Binder mutations against 4-hydroxybenzoyl-CoA thioesterase

A phenylalanine in a loop of the target, 4-hydroxybenzoyl-CoA thioesterase from Pseudomonadota, meets the first and third helices of a 65-residue minibinder. Beside it, the site continues across a helical patch and a strand. Structures and binding changes alike are computed, with candidates judged by a model's score and not by experiment.

Target sequence: MSKHTFTRRHKIHFSECDPAGIVFYPQYFILFNDLTESWIDSLLPEGYQGLILGRRIGMPTVRLDASFTAISRFGDDVDLELDVDHVGNRSMSLELRCVGHDGVLRMAAKQTIVTTSLDTHQAVPIPEDLKAAIERR

Starting binder: SPPMAFNDLARAVQFLHRYPIKENLPLAENARENLERRIANGQDSEVVRMFLDYVREAEAALRAQ

Backbone model:
């Protein structure tokens, strides 16, 4: 079993689904964004809020590719998984997955983010403490 | 149109799906413009194209109301 950098259990809510009770696909990216924020919360003492509001550094997505391999339904228990593929100077690539507790991959995405100053809107180096925290894993 | 973060685009697509009423036409137009701009700027990924296809269809349907 490969280790995952960060994982959260999630129960699929009705609000995440179309009226037939099947997850409407953009909802996966909202779940993955929340997962990523929780991951940063685990790495920095001031969390994602402190990164955005205190340091004024955002993590905008610049590339996102996805595979939808099985449906998820209202009430399903899933694991939302995050792995770090690559850490660059100003960017990182993440692999994100939604896996049912039955072991079936439902959806996977590959995401690239760029650390960006919210004051200048220019790419900035990943903060050294954040990079060190990521690399300790 | 003002720039939209990717998460805001995902929320817009979901909102247009849930509330397909003509009052939401400006949201569809703004999302489309943002997605087209991303493609023009080299951010031409599968998910951006999926969102754009959906938003274009939603915009057309709203205009037909």
């Amino acid at each position: 079993m490969s280790k995952h950098t960060f994982t959260r259990r999630h129960k699929i809510h009705f609000s995440e689904c179309d009226p037939a009770g099947i997850v409407f696909y953009p909802q996966y990216f909202i779940l993955f964004n929340d997962l990523t924020e929780s991951w940063i919360d685990s790495l920095l003492p001031e969390g994602y809020q402190g990164l955005i509001l205190g340091r004024r550094i955002g993590m905008p997505t610049v590339r996102l590719d996805a595979s939808f391999t099985a449906i998820s339904r209202f009430g399903d228990d899933v694991d939302l998984e995050l792995d770090v593929d690559h850490v660059g100077n100003r960017s990182m690539s993440l692999e994100l997955r939604c896996v049912g507790h039955d072991g079936v991959l439902r959806m996977a995405a590959k995401q690239t983010i760029v650390t960006t100053s919210l004051d200048t809107h220019q790419a900035v180096p990943i903060p050294e403490d954040l990079k060190a925290a990521i690399e300790r894993r | 149109s003002p720039p939209m973060a990717f998460n805001d685009l995902a929320r817009a697509v979901q909102f247009l799906h849930r509330y397909p009423i003509k009052e939401n036409l400006p949201l569809a137009e703004n999302a489309r413009e943002n997605l087209e701009r991303r493609i023009a700027n080299g951010q031409d990924s599968e998910v951006v194209r999926m969102f754009l296809d959906y938003v274009r269809e939603a915009e057309a349907a709203l205009r037909a109301q």

All mutations are in the binder. Each candidate is made from and compared with the template, meaning the best design so far.

1. What does V47K, in helix 3, do? It is inferior by the score and is dropped. Binder V47 rests against target F29, L64 and D65, and its backbone hydrogen-bonds to that of L64. The candidate cannot be placed reliably, but a charged lysine probably suits these largely nonpolar surroundings poorly.

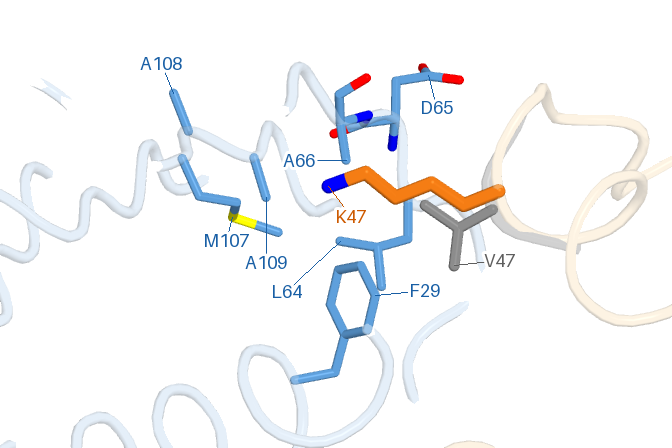
V47K is overlaid on the template's pose near target F29, L64 and D65, with the old side chain gray, the new one orange and target residues blue. The close-ups each come from a single predicted structure, whose polar contacts are dashed; the text counts only contacts that most of the models share.

2. How does E46N, in helix 3, compare? It is far superior by the score and becomes the template. Binder E46 holds a negative charge close to another on target D65. Asparagine keeps the packing on D65 and the hydrogen bonds to target D65 and A66, so relief of repulsion is the likely benefit. The gain comes even though binder Q14 loses contact with target F24.

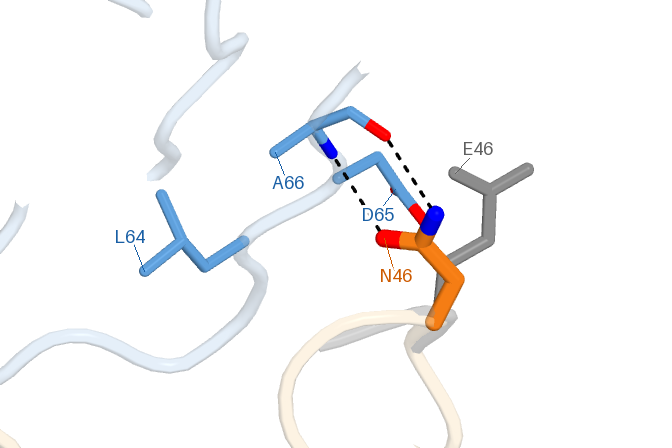
E46N is shown with target L64, D65 and A66.

3. What follows from R18Y, in helix 1? The candidate is inferior by the score, so arginine stays. Binder R18 hydrogen-bonds to the backbone of target S15. Tyrosine instead bonds to the backbone of target C17 and D18 and lies against D18, while binder Q14 gains contact with target P26. The new contacts apparently do not replace what arginine supplies.

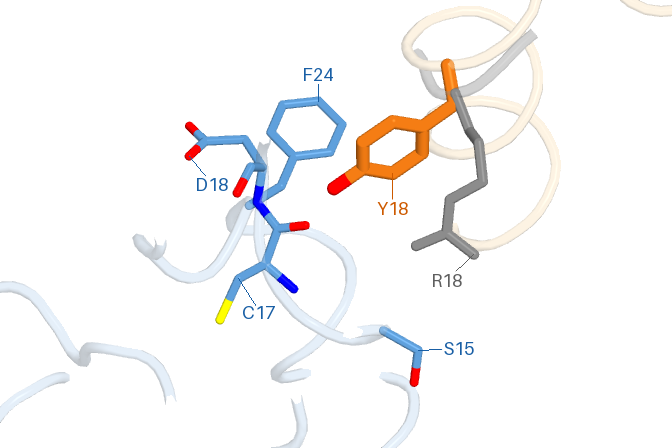
R18Y is shown with target S15, C17, D18 and F24.

4. How does F51L, in helix 3, fare? By the score it is far inferior. Binder F51 spans Y25, P26 and F29 on the target's helical patch, whereas leucine no longer reaches F29. Hydrophobicity alone seems insufficient here without the breadth of the ring.

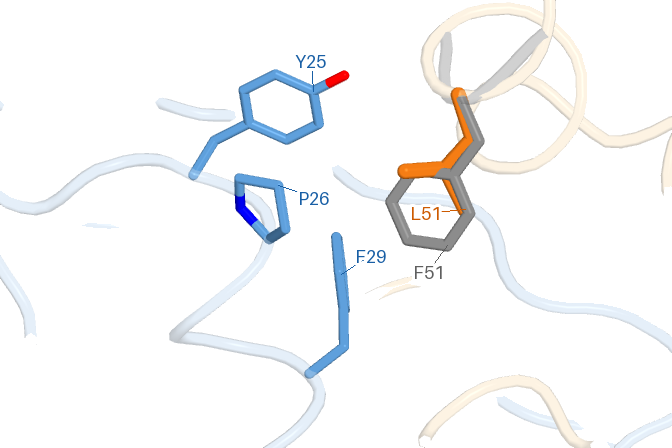
F51L is shown with target Y25, P26 and F29.

5. What happens when V13P in helix 1 joins Y54F in helix 3? The pair is far inferior by the score. In the template, binder V13 and Y54 both touch target F24, and V13 also meets target P26. No dependable pose emerges for the candidate. Proline may disrupt the helix because it lacks a backbone amide hydrogen, but this pairing cannot assign blame.

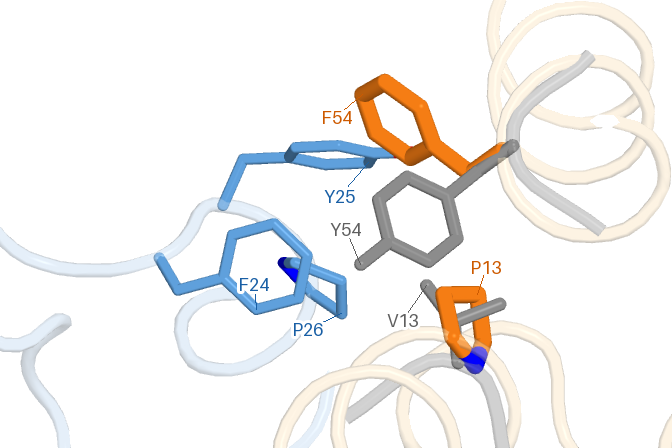
V13P and Y54F are overlaid on the template's pose near target F24, Y25 and P26.

6. What about Y54G? It is inferior by the score. Glycine gives up the tyrosine's contact with target F24. Binder F51 also parts from target P26, and binder R38 loses its hydrogen bond to target T61. Removing the ring and making the helix more flexible may loosen the wider interface.

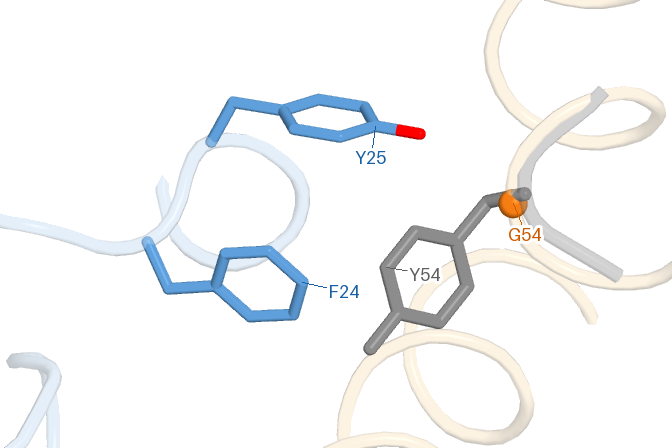
Y54G is shown with target F24 and Y25.

7. Where does H17Q, in helix 1, stand? This candidate is far inferior by the score. Both side chains lie against target F24, so the contacts do not explain the difference. The flat histidine ring may fit the phenylalanine better than a flexible amide does.

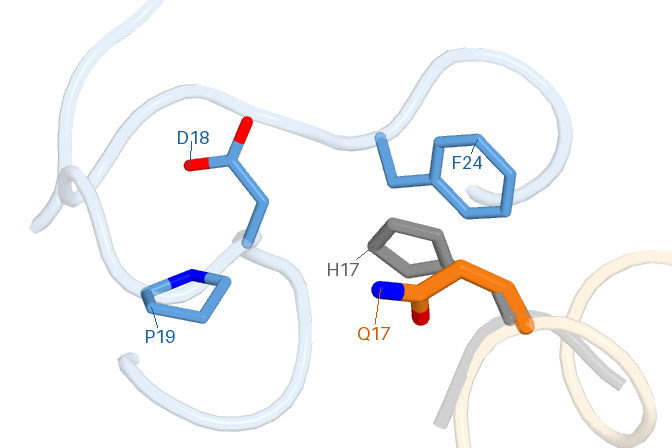
H17Q is shown with target D18, P19 and F24.

8. What is the effect of N46H? The result is far inferior by the score. Asparagine's hydrogen bonds to target D65 and A66 disappear, and histidine only grazes A66. Binder S45 also loses its packing on target R63 and L64, and binder V47 its backbone bond to L64. Avoiding a negative charge is evidently not enough, and the bulkier ring may push this segment off the strand.

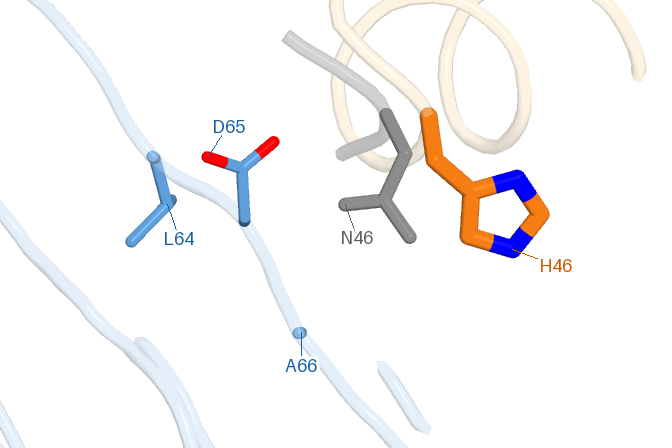
N46H is shown with target L64, D65 and A66.

9. How does R38Y, in helix 2, compare? It is about level by the score, and the template stands. The hydrogen bond to the backbone of target T61 gives way to a glancing touch, while binder P2 gains contact with target H121. Either the bond matters little or the new contact offsets its loss.

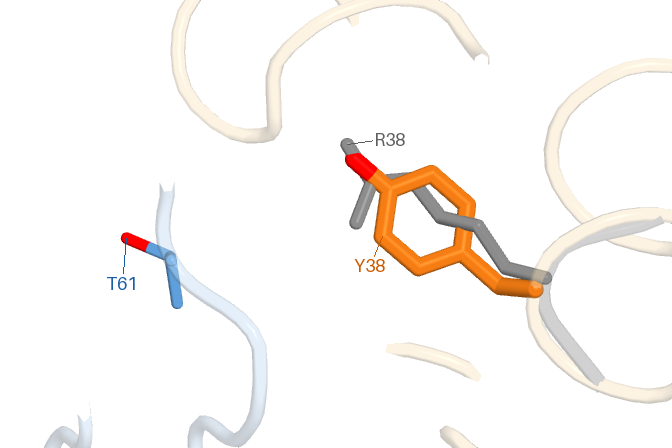
R38Y is shown with target T61.

10. What do A10L in helix 1 and V47M do together? They are far inferior by the score. Leucine presses on target P26, F29 and I30, which alanine only brushes. Methionine extends to target Y25 and F68 but loses valine's backbone bond to target L64. Binder N7 trades packing for a hydrogen bond with target N33, while binder R11 and R38 release target I30 and T61, respectively. The added bulk may wedge the proteins apart, though neither mutation is tested alone.

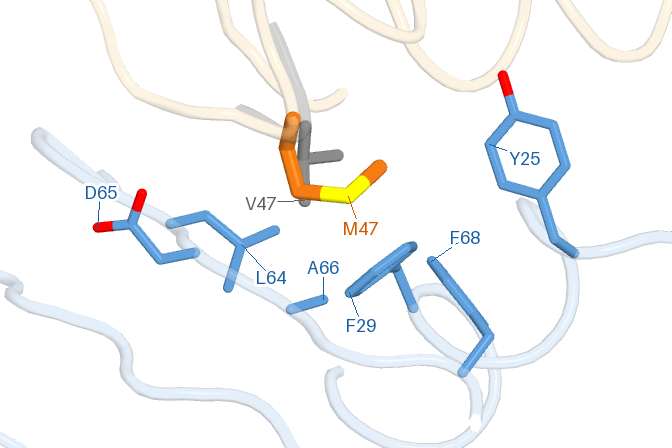
V47M is shown with target Y25, F29, L64 and F68.

11. What comes of combining N46R and F51M? By the score, the combination is far inferior. It alters both the asparagine bonded to target D65 and A66 and the ring covering target Y25, P26 and F29. Its placement is too uncertain to read new contacts. Earlier candidates show that both positions are sensitive, so either mutation could be responsible.

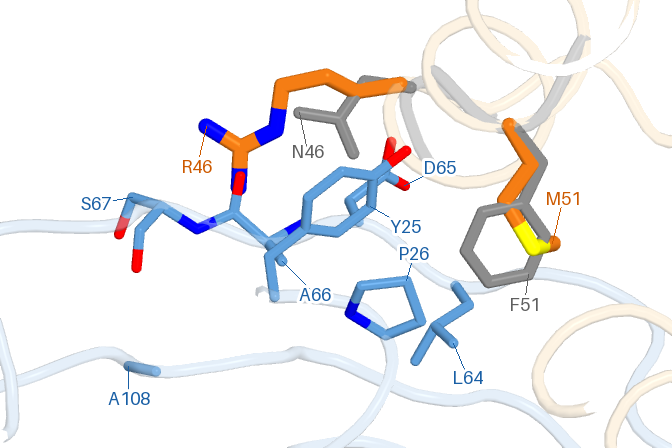
N46R and F51M are overlaid on the template's pose near target Y25, P26, D65 and A66.

12. How does S45R, in the loop before helix 3, fare alongside Y54W? This pair is far inferior by the score. Binder S45 touches target R63 and L64 and hydrogen-bonds to the L64 backbone. Arginine holds no lasting contact, and binder V47 loses its own bond to L64. Tryptophan still meets target F24, which casts suspicion on the loop mutation without isolating it.

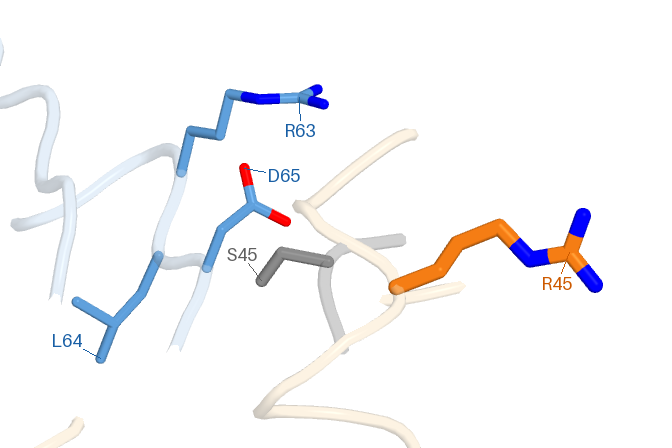
S45R is shown with target R63, L64 and D65.

13. And S45R alone? It too is far inferior by the score, so it needs no help from Y54W to do harm. Serine's contacts give way to a positive charge near target R63. Binder R38 and N46 lose hydrogen bonds to target T61 and D65, respectively, and binder Q43 leaves target V62. Repulsion and bulk probably both disturb the fit along the strand.

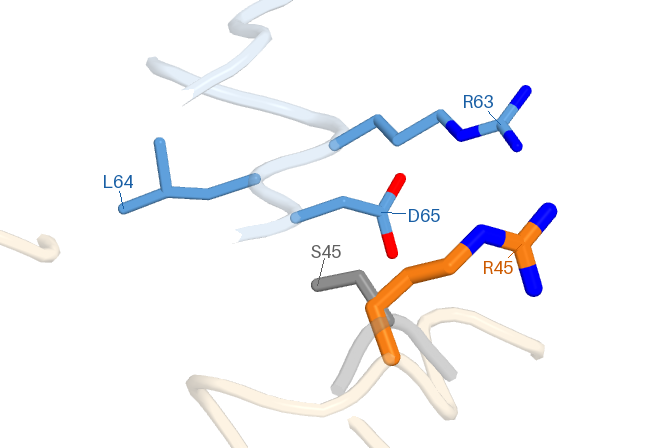
S45R is shown beside target R63, L64 and D65.

14. What does N7V, in helix 1, do? It is superior by the score and is carried into the template. Asparagine rests on target N33, and valine keeps that contact while adding target I30. A compact nonpolar side chain is plausibly a better partner for the isoleucine than a polar amide.

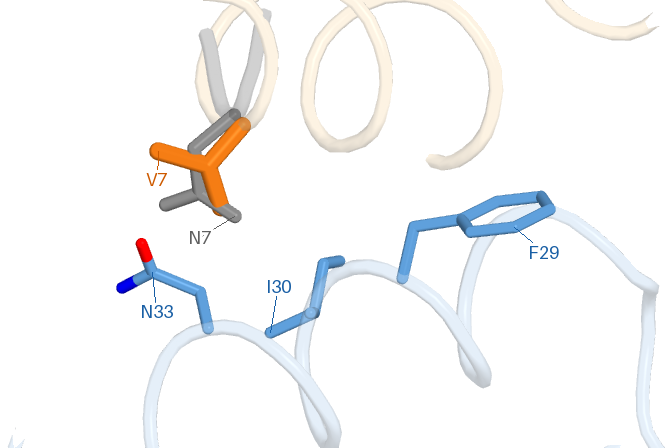
N7V is shown with target F29, I30 and N33.

15. Where does the loop mutation D44A stand? The score is essentially unchanged, and the mutation is not kept. Aspartate only skims target R63, and alanine makes no consistent contact. Despite their opposite charges, the aspartate and arginine seem to contribute little as a pair.

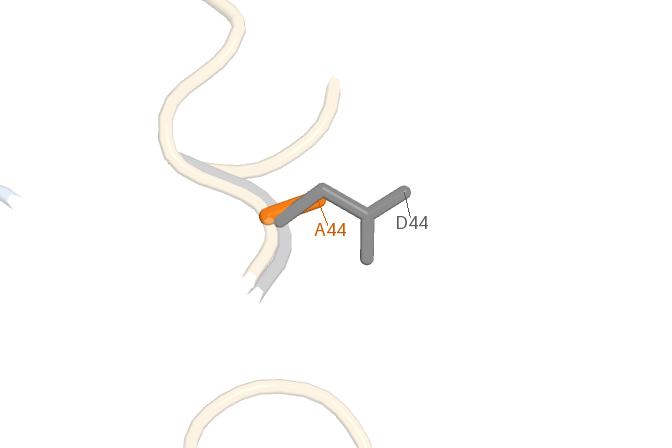
D44A is shown with no target residue near enough to draw.

16. What follows from F6D, in helix 1? The candidate is far inferior by the score. Binder F6 lies against target T61 and L64. Aspartate still touches T61 and adds a hydrogen bond to it, but abandons L64. Binder R38 loses its bond to T61, while binder A10 gains contact with target P26. The new polar bond probably cannot repay the lost hydrophobic packing and the cost of partly burying a charge.

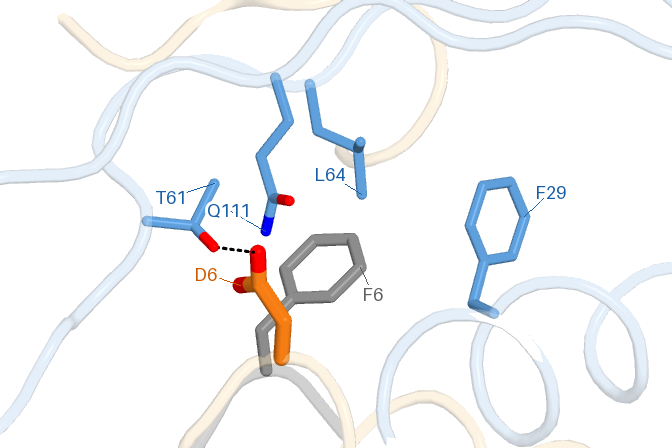
F6D is shown with target F29, T61 and L64.

17. How do Q14V in helix 1 and Y54F fare together? They are superior by the score, and both enter the template. Valine exchanges glutamine's hydrogen bond to target Q27 for packing against target F24, P26 and Q27. Phenylalanine retains tyrosine's contact with F24. Broader nonpolar contact at position 14 may explain the gain, but the credit cannot be divided. Since Y54F is tolerated here, proline looks the likelier problem in candidate 5.

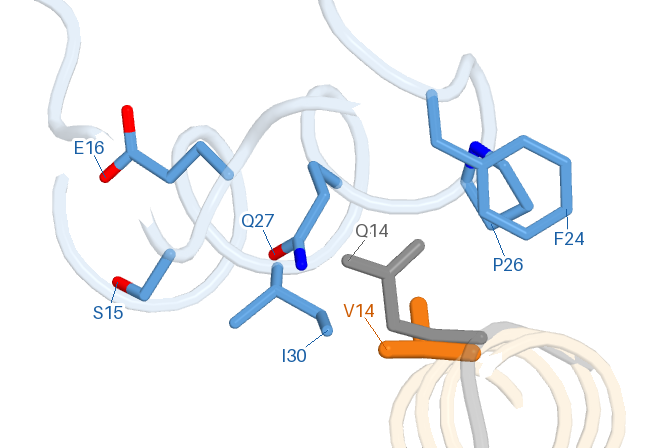
Q14V is shown with target F24, P26 and Q27.

18. What happens with V7N and H17L? The pair is far inferior by the score. Restoring asparagine removes position 7's contact with target I30, although binder A10 now touches that residue. Leucine, like histidine, meets target F24. The reversion undoes an earlier gain, and H17Q suggests that losing the ring also costs something, but their shares are unknown.

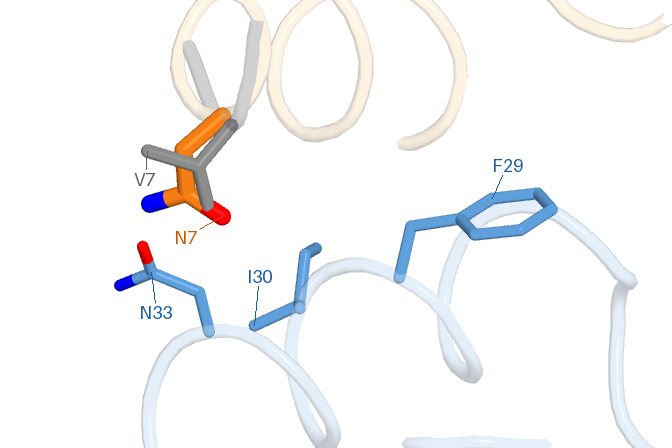
V7N is shown with target F29, I30 and N33.

19. What is the effect of F51K? It is far inferior by the score, and the model finds no convincing pose. Lysine would put a charge where the ring covers target Y25, P26 and F29. Together with F51L, this suggests that the patch prefers a broad aromatic partner.

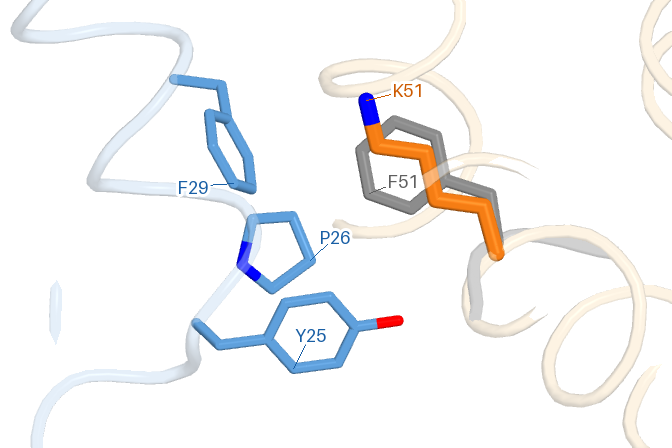
F51K is overlaid on the template's pose near target Y25, P26 and F29.

The best design overall is candidate 17, which carries N7V, Q14V, E46N and Y54F. It is far superior to the start by the score, and its interface is predicted with confidence.

Final binder: SPPMAFVDLARAVVFLHRYPIKENLPLAENARENLERRIANGQDSNVVRMFLDFVREAEAALRAQ

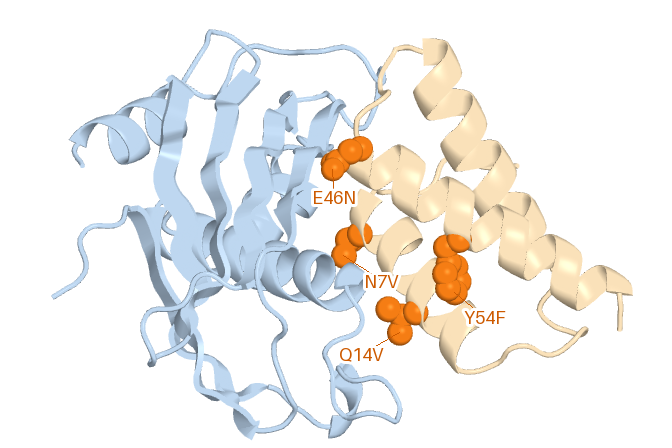
The final complex is shown with the target pale blue, the binder pale orange and the side chains that differ from the start as orange spheres.

The predictions favor a binder that covers the target's loop phenylalanine and helical patch with rings and compact nonpolar groups. Binder V13, V14, H17 and F54 surround target F24, with histidine preferred at 17 and an aromatic ring at 54. Binder F51 spans target Y25, P26 and F29, binder V7 reaches target I30, and binder F6 covers target L64. Along the target strand from R63 to A66, they favor small, uncharged residues, binder S45, N46 and V47, which allow hydrogen bonds to the backbone. Binder R18 is preferred to tyrosine, while positions 38 and 44 tolerate the replacements tried.

The predictions disfavor like charges beside target R63 or D65, charges at binder positions 6, 47 and 51, and bulky residues at 45 and 46. On the weaker evidence of paired mutations, they also discourage proline at 13 and enlarging 10 and 47 together. Extra contacts alone do not ensure stronger predicted binding, especially when hydrogen bonds to the strand are lost.